# Changing a minibinder against a ToxN/AbiQ family toxin

The target is a ToxN/AbiQ family toxin from a type III toxin-antitoxin system of Leptotrichiaceae, possibly a single domain of the full protein.

Target sequence: MKKDNIKLYLLENQFYIDYQGCSEILNKENRPYVVFLLTLNNLTFAVPLRSNISHKYAIKTVGNKGIDFSKAVVINDRQKYISNKRVLIGSREYQIIMSQKWSITQKMANYIEKYKKALKNNSVPANKNLCNSSSLQYFHAELGIK

Starting design, a 67-residue minibinder: DKMKALLEKFSNMTESQAIALARSLKRKDGKGAIKALKQAMKDYDAAGDDDLYFNARNLIKLIEEVQ

Folding the sequences together gives this model.
């Protein structure tokens, strides 16, 4: 297995500006989300930490917080979009995430495959809902879809 | 079901734990493990158990990669 670079970051304000028209992408431009970076298939993904996740495409951390795969984005320019600002999260949440770095990456890979499978059969309502609610809809070119 | 329990455990392992598991399976009977995992993939695909399907595929790949 190639080395995975799972680290916690903030997105630069420029990311939120460039993606503001993508309603399924989180757009908290005044309070950037904590994201963790992972590499899959030569792509860099930023996967946000969120509160109040109500769906199953996530890994819970503390309480009802978690890492939300359905809001993952592809970072095509790390220098442009990834901030060096200090990330502030609780130590328990940090510890949980760091103990699961590898498994988080594997589960993100599985989510991508679920998305691709659902897209191929999107006449089924559940599959259509998965695709329409996923941030991956904005990254088909990067994912090699179509 | 022993295969389901194995794959659920695998999906939550650290990298070092997952590598150790794959090495153990490879040393014991790597071809037999891959054959059983491929059969499980067929069964999970038919049942619509996507998570177990992908976990089985991932373990096969890891067995093939490790020494």

The target's site is mainly a lysine-rich helical stretch from S99 to K117, with loop residues M1, K56 and Y57 nearby. At the start, binder F10, E15 and A18 packed on target W102, and binder F54 lay against target N110, E113 and K114. Binder D45 and D50 formed salt bridges with target K117, as did binder D51 with target K114.

Every structure and binding outcome here was computed, and none was measured. Each trial changed the best design so far and was compared with it.

## Trial 1: M to S at position 13, E to Q at 15, F to L at 54

The predicted effect on binding was strongly unfavorable. Binder M13, in a loop, had grazed target W102 and S103, while E15 in helix 2 and F54 in helix 4 had packed at opposite ends of the site. The variant could not be placed reliably. Leucine offers less surface than a phenyl ring, but any of the three changes could have contributed.

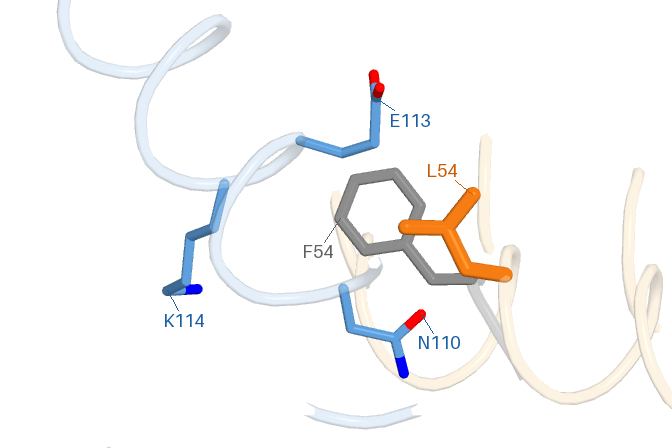
F to L at binder position 54 beside target N110, E113 and K114, with the old side chain gray, the new one orange and target residues blue. Dashes in these pictures mark polar contacts in a single prediction; the text follows the consensus of the predictions, so the two can differ.

## Trial 2: F to L at position 54, L to Y at 62, E to D at 65

With these changes in place, modelled binding fell sharply, and no dependable pose emerged. All three lay in binder helix 4, where L62 had brushed target W102 and E65 had made no lasting contact. Loss of the ring at 54 was again a suspect, as was the bulkier tyrosine.

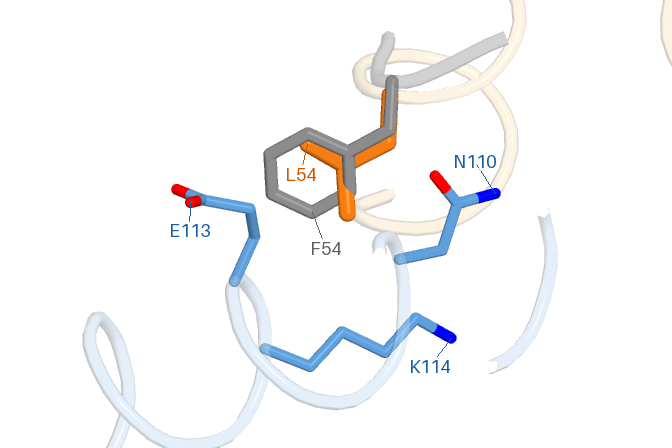
F to L at binder position 54, with target N110, E113 and K114.

## Trial 3: F to S at position 10, D to Y at 50, F to Q at 54

This set was flagged for a large predicted loss of affinity. It removed the aromatic rings resting on target W102 and N110, plus the charge that paired binder D50 with target K117. The binder's placement became uncertain, perhaps because several supports went at once.

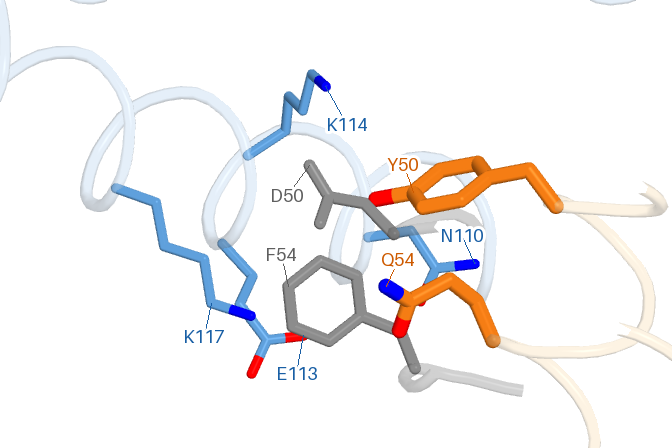
F to Q at binder position 54 and D to Y at 50, with target N110, E113, K114 and K117.

## Trial 4: M to R at position 13

Following this change, the modelled complex showed impaired binding and no well-defined arrangement. Binder M13 had only skimmed target W102 and S103, so lost contact explains little. A positive charge may be unwelcome near this lysine-rich site, or the methionine may have supported the binder's own fold.

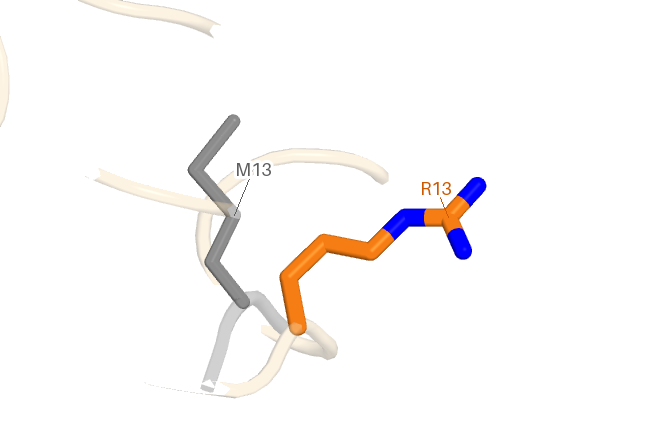
M to R at binder position 13, with no target residue close enough to draw.

## Trial 5: L to S at position 62

After this change, predicted affinity was lower, and the pose was unresolved. Binder L62 had met target W102 only lightly, but small, polar serine would offer its indole ring even less nonpolar surface. The starting design remained the best design so far.

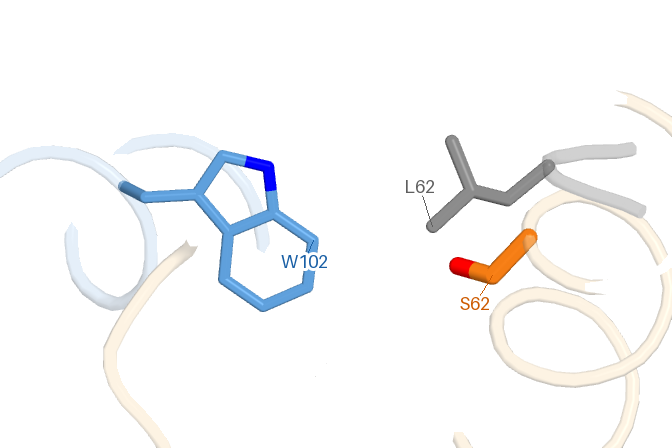
L to S at binder position 62, with target W102.

## Trial 6: E to D at position 15

The computed effect was strongly favorable, and the binder shifted on the target. Binder E15 had simply packed on target W102. D15 packed on target M1, S99, Q100 and W102, made a backbone-to-backbone hydrogen bond with S99, and hydrogen-bonded to the backbone of K101, W102 and S103.

The first turn of a helix exposes backbone NH groups, which a short acidic side chain can cap. That probably explains the gain, which came despite the like charge of target D4 nearby.

In the new pose, binder S11 made a backbone hydrogen bond to target K107, binder T14 packed on target S99, and binder I19 on target M1. Binder N12 and N58 lost hydrogen bonds to target K107 and N110, respectively, and binder A18 left target W102. D15 was carried forward.

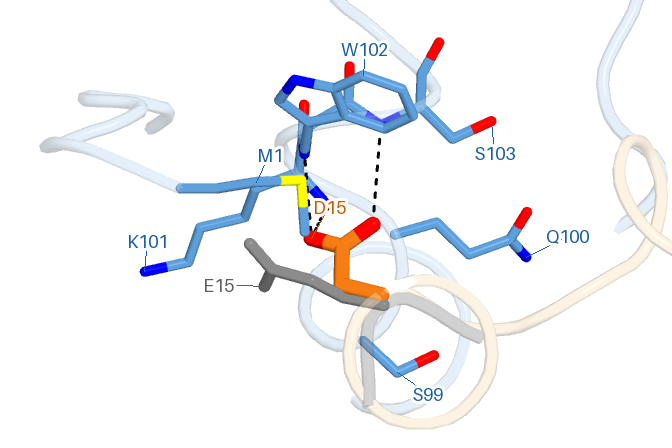
E to D at binder position 15, with the old binder laid onto the new pose beside target M1 and S99 through S103.

## Trial 7: D to S at position 1, S to A at 16, L to M at 62

With this trio in place, predicted binding rose. Binder positions 1 and 16 had no steady contact before or after. M62 packed on target M1 and W102, as L62 had in the shifted pose, and binder E65 gained a hydrogen bond to W102. Flexible methionine may have fitted this patch better, although its contribution was not isolated. All three changes were kept.

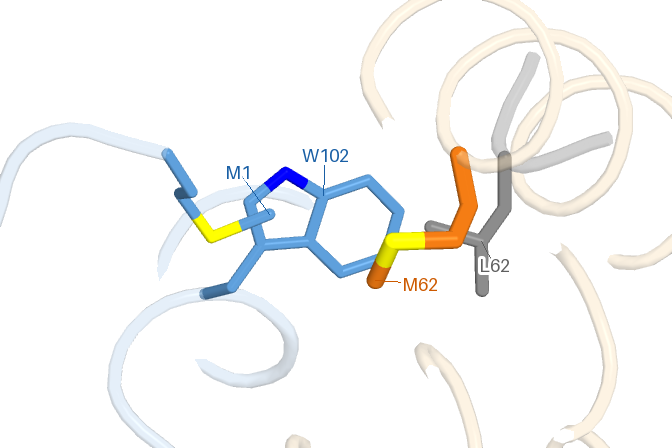
L to M at binder position 62, with target M1 and W102.

## Trial 8: F to T at position 54

This change was flagged for a steep drop in computed affinity. Binder F54 had packed on target N110 and E113, whereas the threonine variant found no reliable pose. Made alone, the change showed that this position mattered. A broad ring can probably cover those side chains in a way that short, branched threonine cannot.

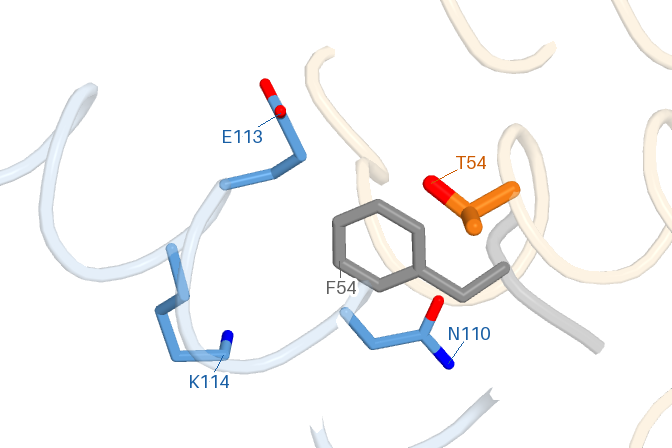
F to T at binder position 54, with target N110, E113 and K114.

## Trial 9: K to A at position 4

Following this change, predicted binding was essentially unchanged. Neither lysine nor alanine at this position in binder helix 1 touched the target consistently, which fits the neutral result. The best design so far kept K4.

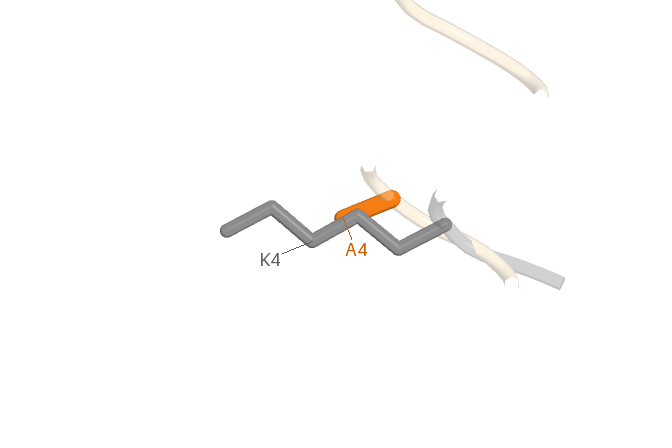
K to A at binder position 4, with no target residue near enough to draw.

## Trial 10: F to A at position 54, M to F at 62

After these changes, expected affinity was far lower, with no trustworthy pose. Alanine removed the ring lying on target N110 and E113, while phenylalanine put a rigid ring where methionine had met target M1 and W102. Given trial 8, the first change might have sufficed, so the effect of F62 remained unclear.

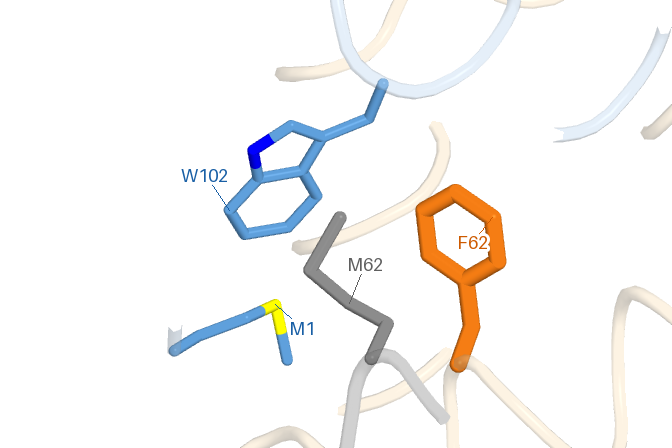
M to F at binder position 62, with target M1 and W102.

## Trial 11: K to P at position 2, K to Q at 38, E to I at 65

The predicted effect was favorable. Binder position 65 exchanged a hydrogen bond to target W102 for packing on target M1, plausibly extending the nonpolar patch around binder M62. Positions 2 and 38, in helices 1 and 3, stayed out of steady contact, though removing their lysines may have eased repulsion from the positive site. The credit could not be divided, and all three changes went forward.

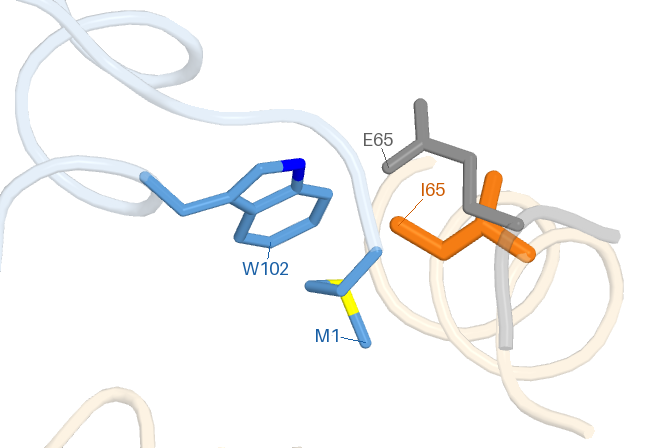
E to I at binder position 65, with target M1 and W102.

## Trial 12: D to Y at position 51, N to I at 58, I to N at 65

With these in place, computed binding fell a long way, although the complex kept a defined pose. Binder D51 had packed on target K56 and formed a salt bridge with it, and binder I65 had packed on target M1. Neither replacement held a contact. Binder I58 packed on target W102 and Q106, just as N58 had.

Elsewhere, binder D50 lost its salt bridge to target K117 and packed on K114, while binder D15 gained a hydrogen bond to target S103. The lost charge pairs and nonpolar contact probably outweighed these additions.

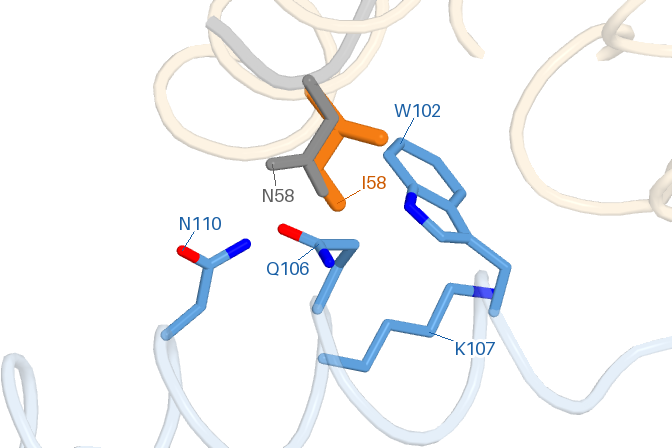
N to I at binder position 58, with target W102, Q106, K107 and N110.

## Trial 13: D to Y at position 51, F to T at 54, I to Q at 65

This combination was flagged for a major predicted affinity loss, and its docking was uncertain. It removed the acid paired with target K56, the ring on target N110 and E113, and the nonpolar partner of target M1. Since T54 had been very costly alone, little could be learned about the other changes.

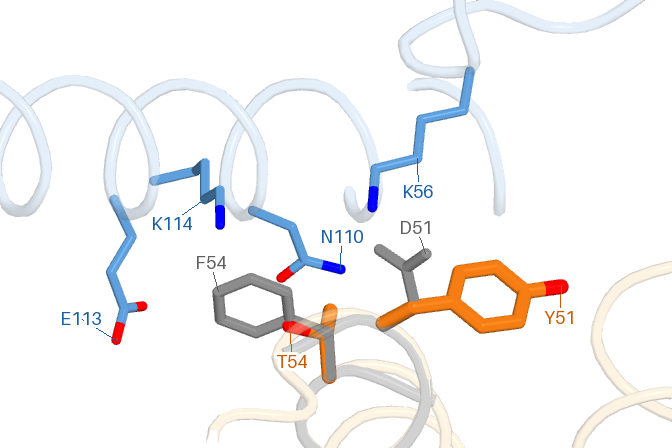
F to T at binder position 54 and D to Y at 51, laid onto the earlier design's pose beside target K56, N110, E113 and K114.

## Trial 14: Y to Q at position 53, N to I at 55

Following these changes, the modelled complex showed improved binding. Neither original residue had been in steady contact in the best design so far. Binder Q53 now just reached target K117, and I55 made no lasting contact.

Other binder residues gained packing: F10 on target W102, D50 on target K117 and F54 on target K114. The benefit may therefore have been indirect, perhaps through better seating of helix 4. Both changes were kept.

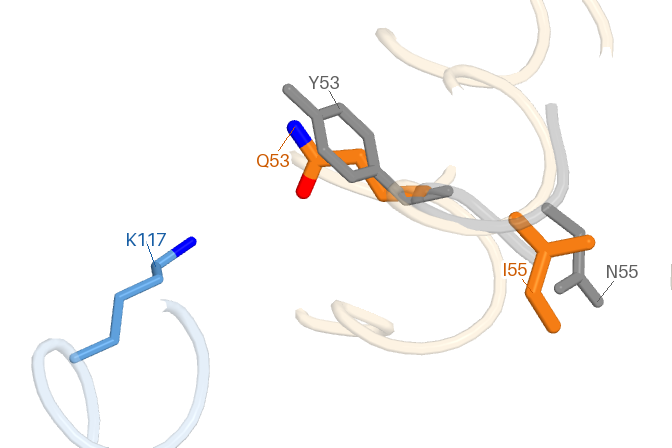
Y to Q at binder position 53 and N to I at 55, with target K117.

## Trial 15: M to D at position 62

After this change, predicted affinity was much lower, and the binder had no settled position. A short, charged side chain had replaced the methionine packed on target M1 and W102. Together with the serine in trial 5, this suggested that the patch needs a nonpolar partner.

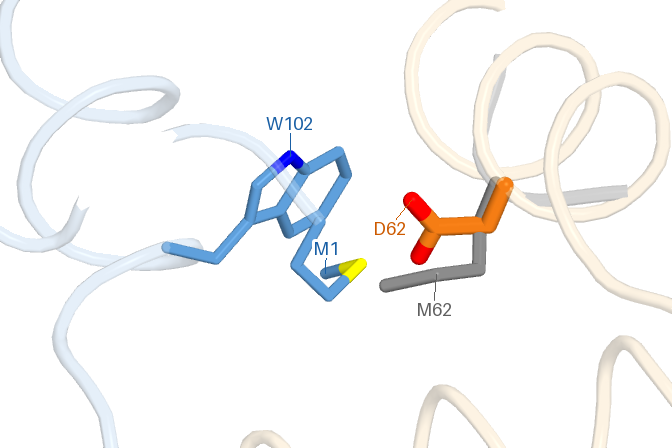
M to D at binder position 62, laid onto the earlier design's pose beside target M1 and W102.

## Trial 16: D to E at position 15, R to H at 57

The computed effect was strongly unfavorable, and no clear pose remained. Binder D15 had bonded to the target backbone around W102, and binder R57 had formed a salt bridge with target E113. Glutamate is probably too long for the same capping geometry, consistent with trial 6. Histidine, shorter than arginine and mostly neutral, may have added to the loss.

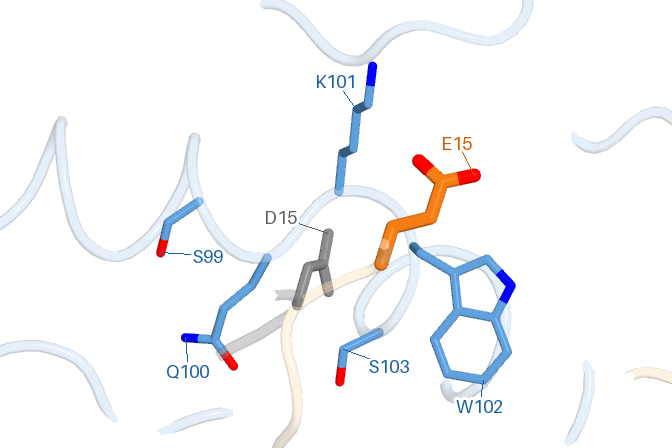
D to E at binder position 15, with target S99 through S103.

## Trial 17: D to S at position 51, N to Q at 58, M to A at 62

With these changes in place, predicted binding fell steeply, and the complex could not be modelled with confidence. Serine could not reproduce binder D51's salt bridges to target K56 and K114, and alanine offered little surface to target M1 and W102. Glutamine lengthened a side chain that had packed on target Q106. Their separate costs were unknown.

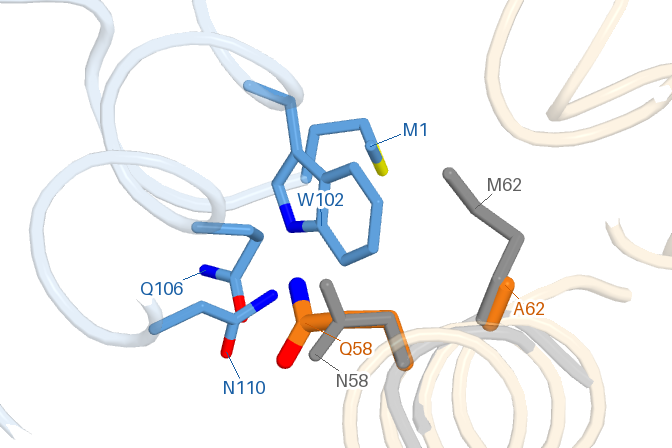
N to Q at binder position 58 and M to A at 62, laid onto the earlier design's pose beside target M1, W102, Q106 and N110.

## Trial 18: S to N at position 11, D to E at 50, K to Q at 61

This set was flagged for a large loss in expected affinity, with the pose left in doubt. Binder S11 had made a backbone hydrogen bond to target K107, binder D50 had paired with target K114 and K117, and binder K61 had hydrogen-bonded to target Q106. Each replacement could in principle bond similarly, so altered reach may have mattered, but the contacts did not identify a cause.

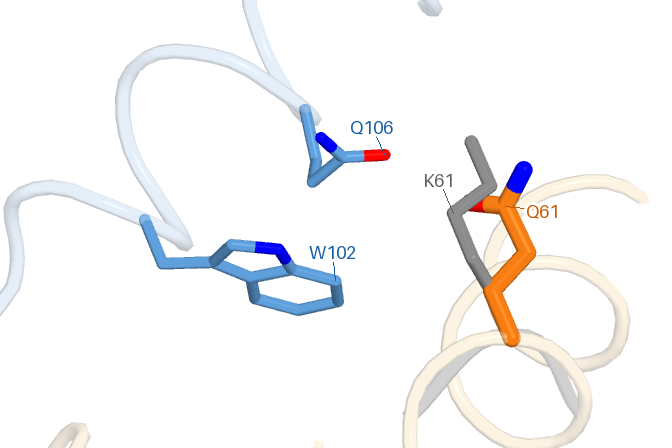
K to Q at binder position 61, laid onto the earlier design's pose beside target W102 and Q106.

## The resulting design

The best design overall came from trial 14 and also carried the changes from trials 6, 7 and 11. Its predicted binding was far better than that of the starting design, and its interface was modelled with confidence.

Final sequence: SPMKALLEKFSNMTDAQAIALARSLKRKDGKGAIKALQQAMKDYDAAGDDDLQFIARNLIKMIEIVQ

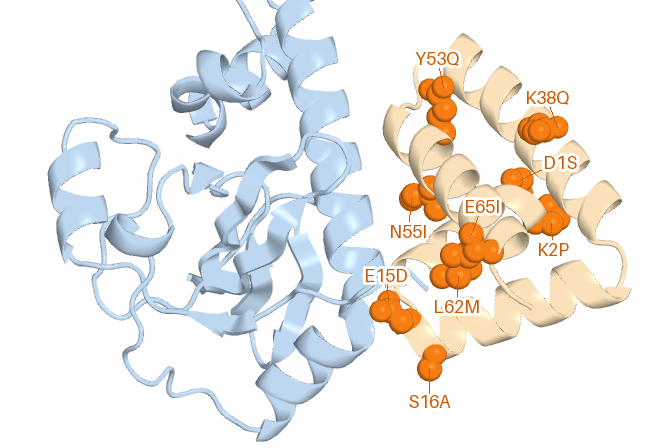
The whole final complex, with the target pale blue, the binder pale orange and side chains that differ from the start as orange spheres.

## What this target wants from a binder

The predictions most clearly favor aspartate at binder position 15, bonded to the backbone of target K101 through S103, and phenylalanine at 54, lying across target N110, E113 and K114. They also favor nonpolar cover for target M1 and W102, supplied by methionine at binder position 62 together with F10, I19 and I65.

Around these, the favored design paired binder D50 with target K114 and K117, binder D51 with target K56 and K114, and binder R57 with target E113. Binder N58 and K61 met target Q106. These positions were changed only in combinations, so their individual worth is less certain.

The predictions argue against lengthening the acid at binder position 15, giving up the ring at 54, or putting a small polar or charged residue at 62. Arginine at 13 was also disfavored in the starting design.